# A minibinder for somatic embryogenesis receptor kinase 1

Our target is somatic embryogenesis receptor kinase 1 from Capsicum.

Target sequence: MGLLLKSSELRDLGNTNISGSLRPELGELKNLQYLELYSNNIEGKIPKELGNVENLVSMDLYGNKFEGNIPKSFAKLKSLRFLRLNDNKLTGSIPRELTTLPNLKVLDVSHNDLCGTIPVDGPFESFPMEGVCCWIQVG

Starting binder: MEKIKEVLEKARRTGLRIVINGEARRFLYYEEDGKWYVVLLKGKELEILAVADTEEEAYKIDNKAFEEEVRKL

Here is the predicted structure of the unmutated complex.
């Protein structure tokens, strides 16, 4: 993976029985637009350094064992259209900073251990439903 | 409609999935009947998209429609 620094895509890696954790060095792939690692056995935290991959259009990390919080650094991904993090062990809340992503079309965070409330004041009060949503933890 | 409001108010657990144009899907566990509901929030409208005995089944039913929406983008 590190040997393909010119590549704009890491695709066809879904459901290929990949394990271990993602390395911070993935943040060095400045030309990367598509990161597809879904349905594997990847564990550990999502590296905040992925927020440095500013050309990302699609990040599909669903169906793994990722833990910890969704990185606030993802607010730097101004080209991001698809962020699919469902079916992991993610915790904490959806970062409010994601509301600044101008191109975000799909955000799927279902089937995790996330929690939080829908804010009723400030920037979230008039937040449009297109792009980003919050969820309510009940109980 | 009355059922959906009751589930929204009393659900024990939720999940969130977003589809473009302000439509959001919430996965709600309603303890009183032990079922999982997938609810679509479409502006001011609320619609039950699926009901299942388990969370996994509810997600599976909803994933088909959700993936079709994503492919249109």
């Amino acid at each position: 993976m590190g040997l393909l620094l010119k590549s704009s895509e890491l695709r066809d890696l879904g459901n290929t029985n990949i394990s271990g954790s993602l390395r911070p060095e993935l943040g060095e792939l400045k030309n990367l637009q598509y990161l597809e690692l879904y349905s594997n056995n990847i564990e550990g935290k999502i590296p905040k350094e992925l927020g440095n991959v500013e050309n990302l259009v699609s990040m599909d990390l669903y169906g793994n064992k990722f833990e910890g919080n969704i990185p606030k650094s993802f607010a730097k991904l101004k080209s991001l259209r698809f962020l699919r993090l469902n079916d992991n062990k993610l915790t904490g809340s959806i970062p409010r900073e994601l509301t600044t992503l101008p191109n975000l079309k799909v955000l799927d965070v279902s089937h995790n251990d996330l929690c939080g409330t829908i804010p009723v004041d400030g920037p979230f009060e008039s937040f449009p439903m297109e792009g980003v949503c919050c969820w309510i933890q009940v109980g | 409609m009355e059922k959906i409001k009751e589930v929204l108010e009393k659900a024990r657990r939720t999940g969130l999935r977003i589809v473009i144009n302000g439509e959001a899907r919430r996965f709600l566990y309603y303890e009183e009947d032990g079922k999982w509901y997938v609810v679509l929030l479409k502006g001011k409208e609320l619609e039950i998209l699926a009901v299942a005995d388990t969370e996994e089944e509810a997600y599976k039913i909803d994933n088909k429609a959700f993936e079709e929406e994503v492919r249109k983008l």

Every structure and binding outcome here is a computed prediction, with no measurement behind it.

## The binder's strands and flanking helices

We begin by mutating the binder's arginine 17 to asparagine, in its first strand. Our reference, the starting design, has no reliable placement on the target, so we cannot say what Arg17 touches. The mutation is predicted to diminish binding. The variant's placement is also uncertain, leaving no contacts to explain why.

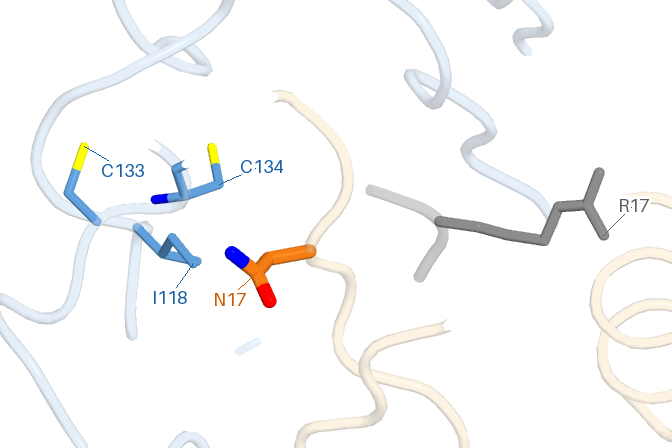
Arginine 17 to asparagine, with the old binder overlaid on the new pose, the old side chain gray, the new one orange, and target Ile118, Cys133 and Cys134 blue. These views use one predicted model apiece and draw its polar contacts as dashes; the description keeps to bonds found in a majority of the models.

Step two changes arginine 12 to isoleucine in the first helix and phenylalanine 66 to glutamate in the second. Neither has contacts we can trust. This pair is expected to hurt. Again no dependable complex emerges, and we keep the starting design.

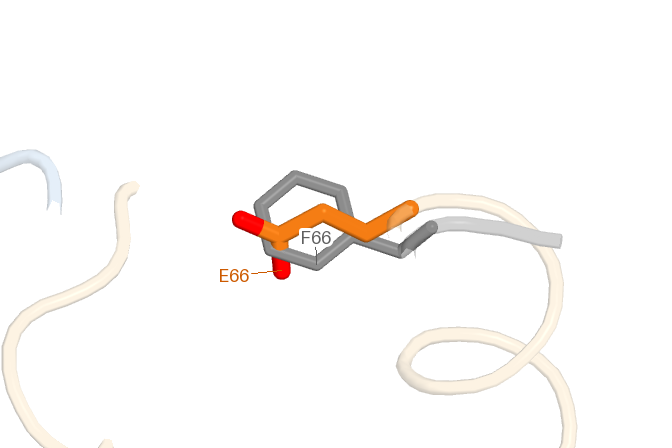
Phenylalanine 66 to glutamate, with the old binder overlaid on the new pose and no target residue near enough to draw.

Step three takes arginine 17 to leucine, with the arginine's partners still unknown. The modelled interaction gets weaker, and the placement stays unresolved. Neither a polar nor a hydrophobic replacement has matched arginine.

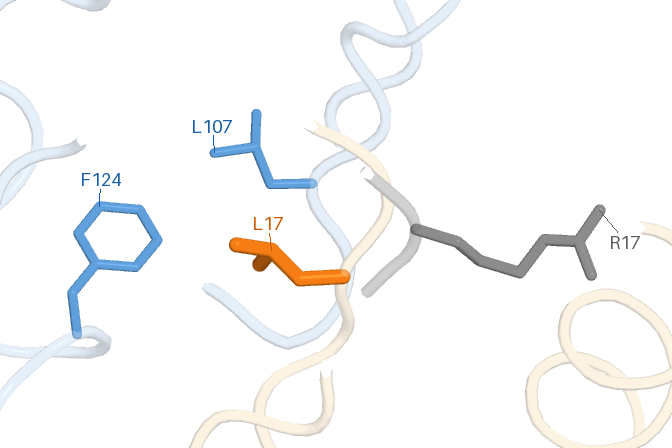
Arginine 17 to leucine near target Leu107 and Phe124, with the old binder overlaid on the new pose.

Step four changes isoleucine 20 to phenylalanine in the first strand and asparagine 63 to aspartate in the second helix, both without assignable contacts. Together they are predicted to boost binding, and this becomes the reference.

Now we have an interface to read. Binder Phe20 rests against target Leu104, Lys105 and Phe127, and its backbone hydrogen bonds to that of Lys105. Binder Asp63 finds no lasting partner. The larger ring plausibly helps seat the strand, though we cannot separate the two mutations.

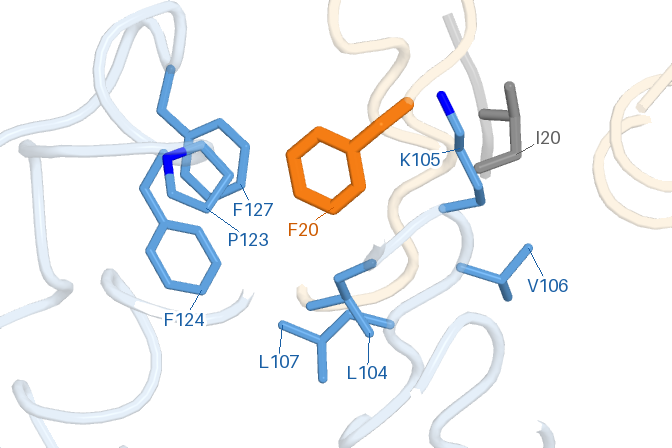
Isoleucine 20 to phenylalanine among target residues including Leu104, Lys105 and Phe127.

In step five we take arginine 13 to histidine and leucine 73 to tryptophan. Arg13, in the first helix, shares a backbone hydrogen bond with target His111, while Leu73, at the binder's tail, lies against target Phe82 and Lys105. The modelled interaction gets much weaker. The binder can no longer be placed reliably; tryptophan may be too bulky, or histidine may serve the helix poorly.

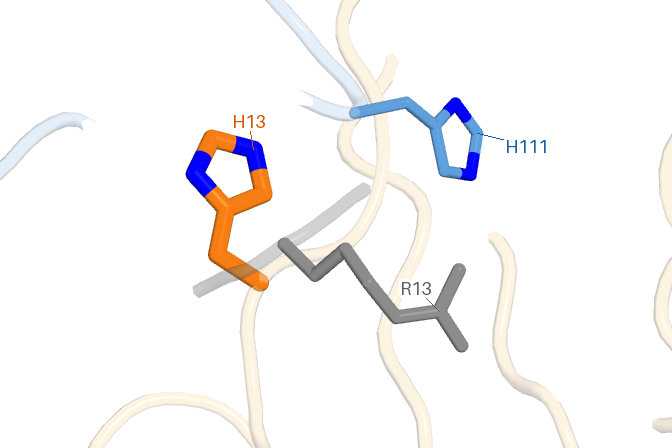
Arginine 13 to histidine beside target His111, with the variant overlaid on the earlier pose.

Step six alters the second helix: tyrosine 59 to phenylalanine and phenylalanine 66 to isoleucine. The old rings meet target His111 and Val106, respectively. These mutations are expected to hurt badly. With no trustworthy pose left, we cannot tell whether the missing hydroxyl or the missing ring matters more.

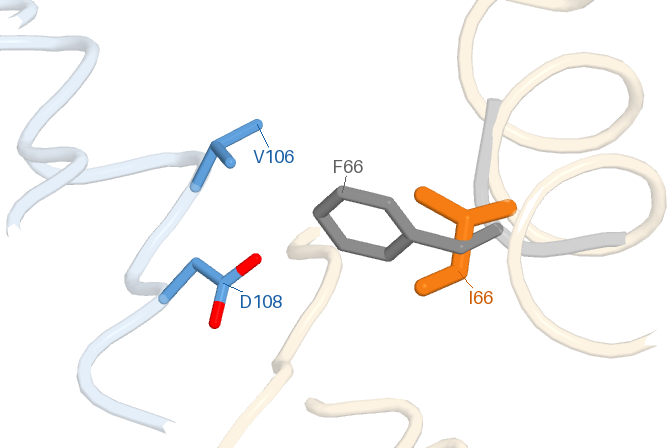
Phenylalanine 66 to isoleucine near target Val106 and Asp108, with the variant overlaid on the earlier pose.

Step seven combines isoleucine 18 to valine with arginine 26 to isoleucine. Ile18, in the first strand, pairs its backbone with target Leu107 and leans on target Phe127. Arg26, in the second strand, just grazes target Ile118. The pair is predicted to diminish binding sharply, and the docking becomes uncertain. Valine can make the same backbone bonds, so reduced side-chain packing or the loss of arginine seems the likelier cause.

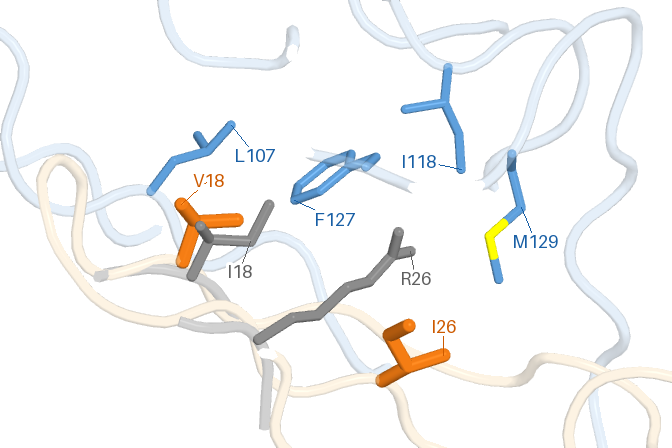
Isoleucine 18 to valine and arginine 26 to isoleucine, with target Leu107, Ile118, Phe127 and Met129.

For step eight, we change phenylalanine 20 to leucine and arginine 26 to glutamate. Recall that the ring sits against target Leu104, Lys105 and Phe127, and the arginine brushes target Ile118. The modelled interaction gets far weaker, with no settled pose. That fits a need for an aromatic residue at 20, but this step and the previous one both remove Arg26, which could also explain it.

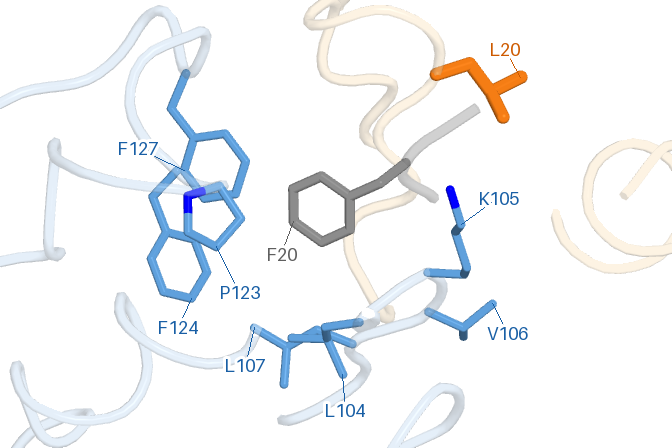
Phenylalanine 20 to leucine near target Leu104, Lys105 and Phe127, with the variant overlaid on the earlier pose.

## Around the target's His111 loop

Step nine is a single mutation, tyrosine 59 to arginine, where the second helix meets target His111. It is predicted to boost binding greatly, and we carry it forward as the reference.

Arg59 still lies against His111 and adds a salt bridge to target Asp87. Elsewhere, binder Phe20 leaves target Leu104, and binder Tyr29 loses a hydrogen bond to His111. Arginine probably outweighs those losses by doing two jobs: its long side chain preserves packing while its positive tip reaches an acidic partner.

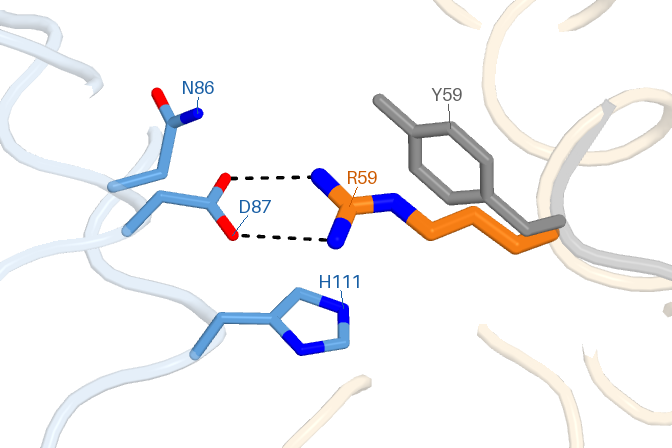
Tyrosine 59 to arginine with target Asn86, Asp87 and His111.

Step ten pairs arginine 12 to alanine with leucine 16 to phenylalanine. Arg12 touches target Cys134. Leu16, in the loop before the first strand, nestles against target Ile94 and Val109 and makes backbone hydrogen bonds with Val109 and Ser110. The combination is expected to hurt.

The binder shifts, Ala12 has no stable contact, and Phe16 only skims target Asp108, Val109 and Ser110. Binder Thr14 and Tyr29 gain hydrogen bonds to target His111, and Phe20 reaches target Phe124, but these apparently fail to make up for the losses.

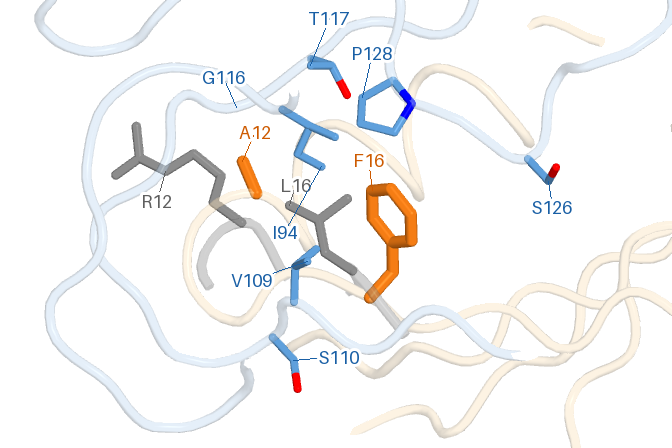
Leucine 16 to phenylalanine and arginine 12 to alanine, with target residues including Ile94, Val109 and Ser110.

Next, step eleven takes arginine 12 to glutamate and alanine 24 to valine. Arg12 rests on target Cys134, and Ala24, in the second strand, lightly touches target Pro123 and Ser126. The modelled interaction gets much weaker. Neither new residue holds a contact, the binder moves, and its Glu67 loses a salt bridge to target Arg84. Either the reversed charge or the added bulk could be responsible.

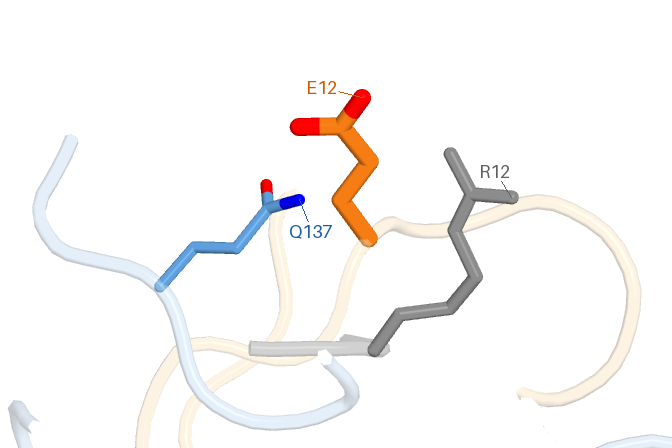
Arginine 12 to glutamate near target Gln137, with the old binder overlaid on the new pose.

Step twelve changes lysine 5 to proline and arginine 59 to tyrosine. Lys5, in the first helix, contacts target Met129, while Arg59 engages target Asp87 and His111. This is predicted to diminish binding substantially.

Tyr59 keeps His111 but has no salt bridge, Pro5 makes no lasting contact, and binder Leu16 loses its backbone bond to target Ser110. Step nine suggests that giving up arginine is costly, and proline may disturb the helix as well.

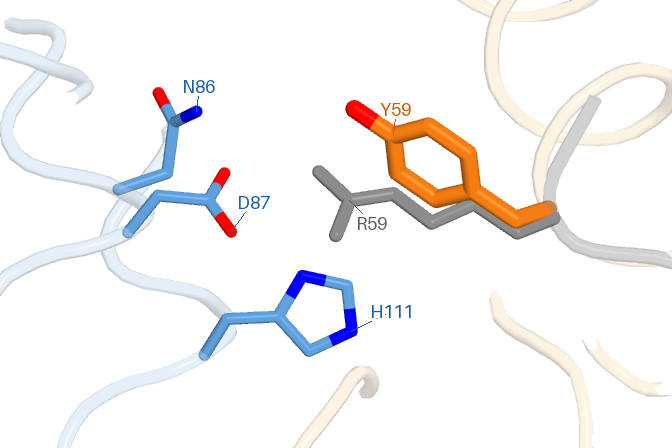
Arginine 59 to tyrosine with target Asn86, Asp87 and His111.

In step thirteen we try arginine 12 to phenylalanine and glycine 43 to leucine. Arg12 has its contact with target Cys134, and Gly43, in a loop, grazes target Ser126 and Pro128. These mutations are expected to hurt. Yet Phe12 meets target Cys115, Leu43 settles on Ser126, and binder Tyr29 gains packing with target His111. The contacts alone do not explain the decline.

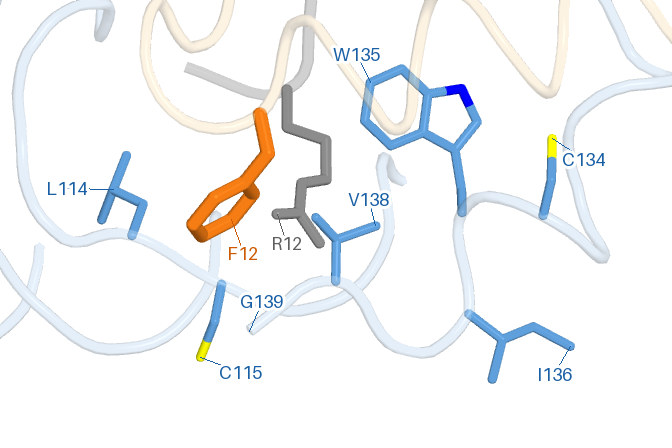
Arginine 12 to phenylalanine among target residues including Cys115, Cys134 and Trp135.

## The binder's first strand and the loop before it

Step fourteen changes leucine 16 to arginine and valine 19 to threonine. Leu16 holds target Ile94, Val109 and Ser110, whereas Val19 hardly reaches target Lys105. The modelled interaction gets far weaker.

In the shifted complex, Thr19 still brushes Lys105, but Arg16 merely rests on Ser110, its backbone bonds gone. A charged side chain probably suits this hydrophobic patch poorly, although threonine may contribute.

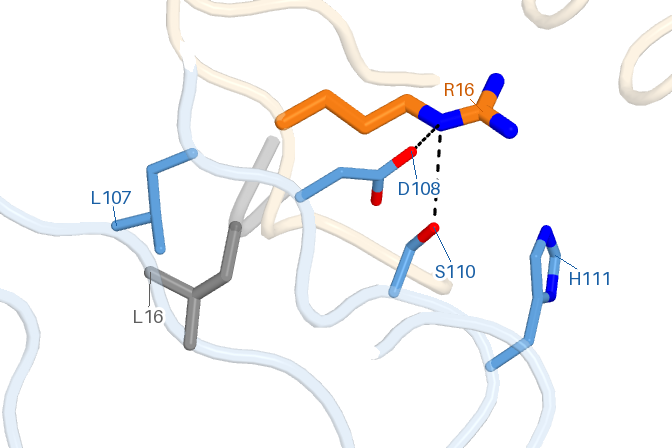
Leucine 16 to arginine near target Leu107, Asp108, Ser110 and His111, with the old binder overlaid on the new pose.

Step fifteen takes arginine 17 to threonine and valine 70 to glycine. In this reference, Arg17 lies against target Asp108 and forms a salt bridge with it, and Val70, in the second helix, touches target Val106. The pair is expected to hurt severely, and no reliable complex remains. Both are plausible causes: threonine lacks the charge, and glycine removes packing while tending to loosen helices.

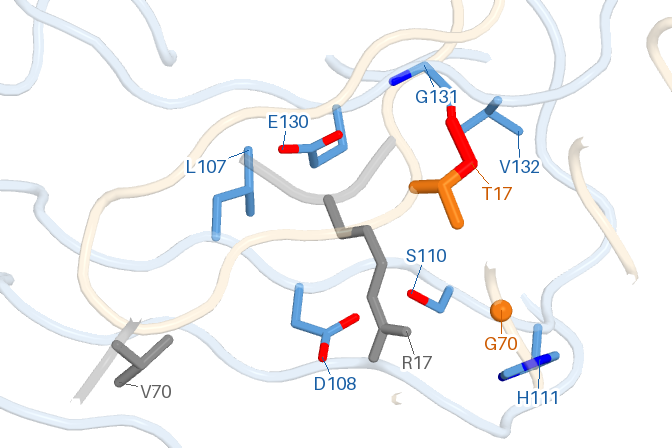
Arginine 17 to threonine and valine 70 to glycine, with target residues including Leu107, Asp108 and Ser110.

Step sixteen is leucine 16 to phenylalanine alone, at the contact with target Ile94, Val109 and Ser110. Predicted binding is essentially unchanged, so the reference keeps leucine.

Phe16 preserves the backbone bonds and the packing, and extends to target Leu107 and Ile118; binder Phe20 also picks up target Phe124. The patch seems to accept a larger hydrophobic residue without rewarding it. So step ten's decline probably comes from alanine at 12, alone or in combination with this ring.

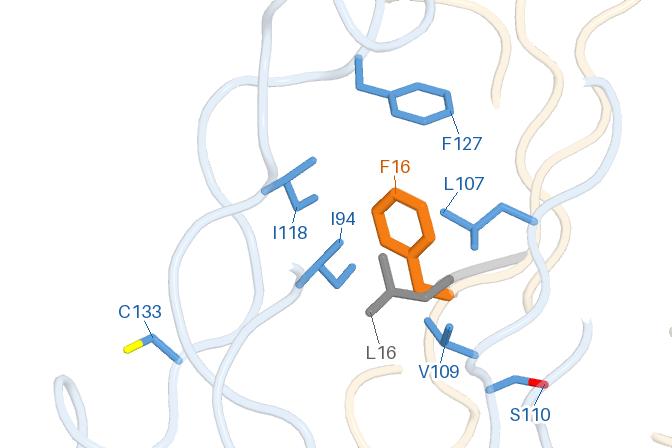
Leucine 16 to phenylalanine among target residues including Ile94, Leu107, Val109 and Ile118.

## The binder's first helix

Step seventeen changes glutamate 9 to lysine and arginine 13 to lysine. Glu9 has no regular partner. Arg13 hydrogen bonds to the backbones of target His111 and Asn112 and forms a salt bridge with target Asp113. The pair is expected to help, and both lysines enter the reference.

Curiously, Lys9 makes no steady contact and Lys13 only brushes His111, so the contacts do not account for the gain. The helix's altered charge might matter, but we cannot credit either mutation separately.

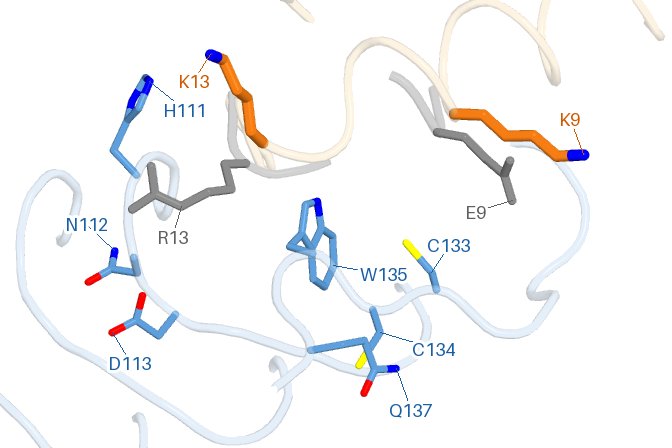
Arginine 13 to lysine and glutamate 9 to lysine, with target residues including His111, Asn112 and Asp113.

Step eighteen combines leucine 8 to lysine with valine 70 to leucine. Leu8 sits on target Pro128, and Val70 on target Val106. The modelled interaction gets much weaker.

Leu70 keeps Val106, but Lys8 only skims target Glu125, Ser126, Pro128 and Glu130. Binder Leu16 trades its packing on target Ile94 and Ile118 for Val109, and binder Arg26 leaves target Phe127. Binder Lys13 gains a backbone bond to target His111 and a salt bridge to Asp113, which apparently cannot offset the lost packing.

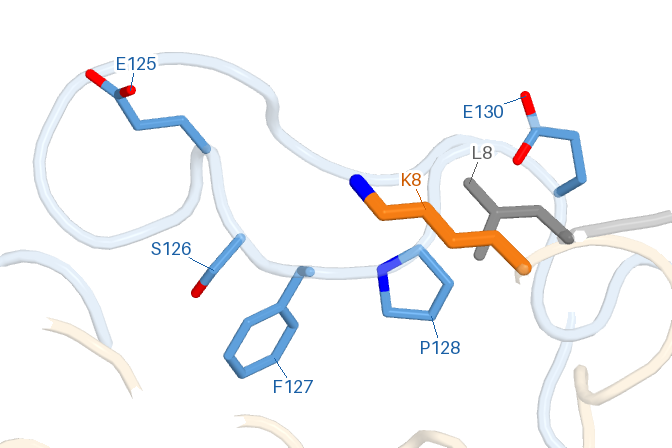
Leucine 8 to lysine with target Glu125, Ser126, Phe127, Pro128 and Glu130.

## The whole interface

The best design overall comes from step seventeen, and it is predicted to bind far better than the start, with a confidently modelled interface. It carries glutamate 9 to lysine, arginine 13 to lysine, isoleucine 20 to phenylalanine, tyrosine 59 to arginine and asparagine 63 to aspartate.

Final binder: MEKIKEVLKKARKTGLRIVFNGEARRFLYYEEDGKWYVVLLKGKELEILAVADTEEEARKIDDKAFEEEVRKL

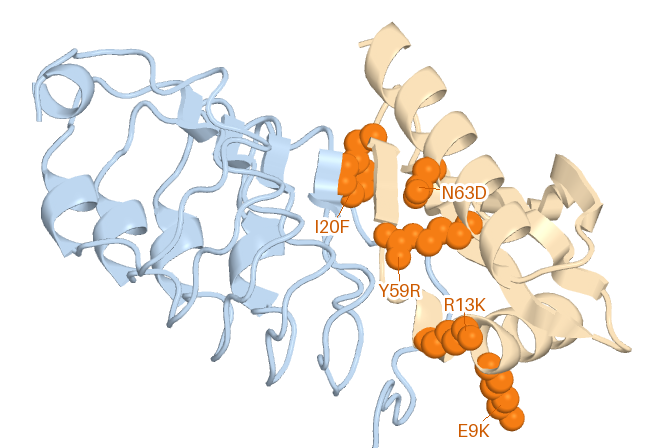
The final complex, with the target pale blue, the binder pale orange and the side chains that differ from the start as orange spheres.

So what does this target want? The predictions favor a binder loop and strand running along the target's backbone, with Leu16 bonded to target Val109 and Ser110, Ile18 to Leu107, and Phe20 to Lys105. They favor hydrophobic side chains there: leucine or phenylalanine at 16 against target Ile94 and Ile118, isoleucine at 18 against target Phe124 and Phe127, and probably an aromatic ring at 20.

Around that strand, they favor complementary charges. Binder Arg59 facing target Asp87 is the clearest case, because a single mutation isolates it. Binder Arg17 pairs with target Asp108, and binder Glu67 with target Arg84. Packing completes the surface, with binder Phe66 and Val70 on target Val106, Leu73 on target Phe82 and Lys105, Leu8 on target Pro128, and Arg26 on target Phe127.

The warnings come mostly from paired mutations, so hold them more loosely. The predictions favor keeping arginine at binder positions 12, 17 and 26, keeping charge away from 8 and 16, avoiding smaller side chains at 18, 20 and 66, and leaving proline and glycine out of the helices.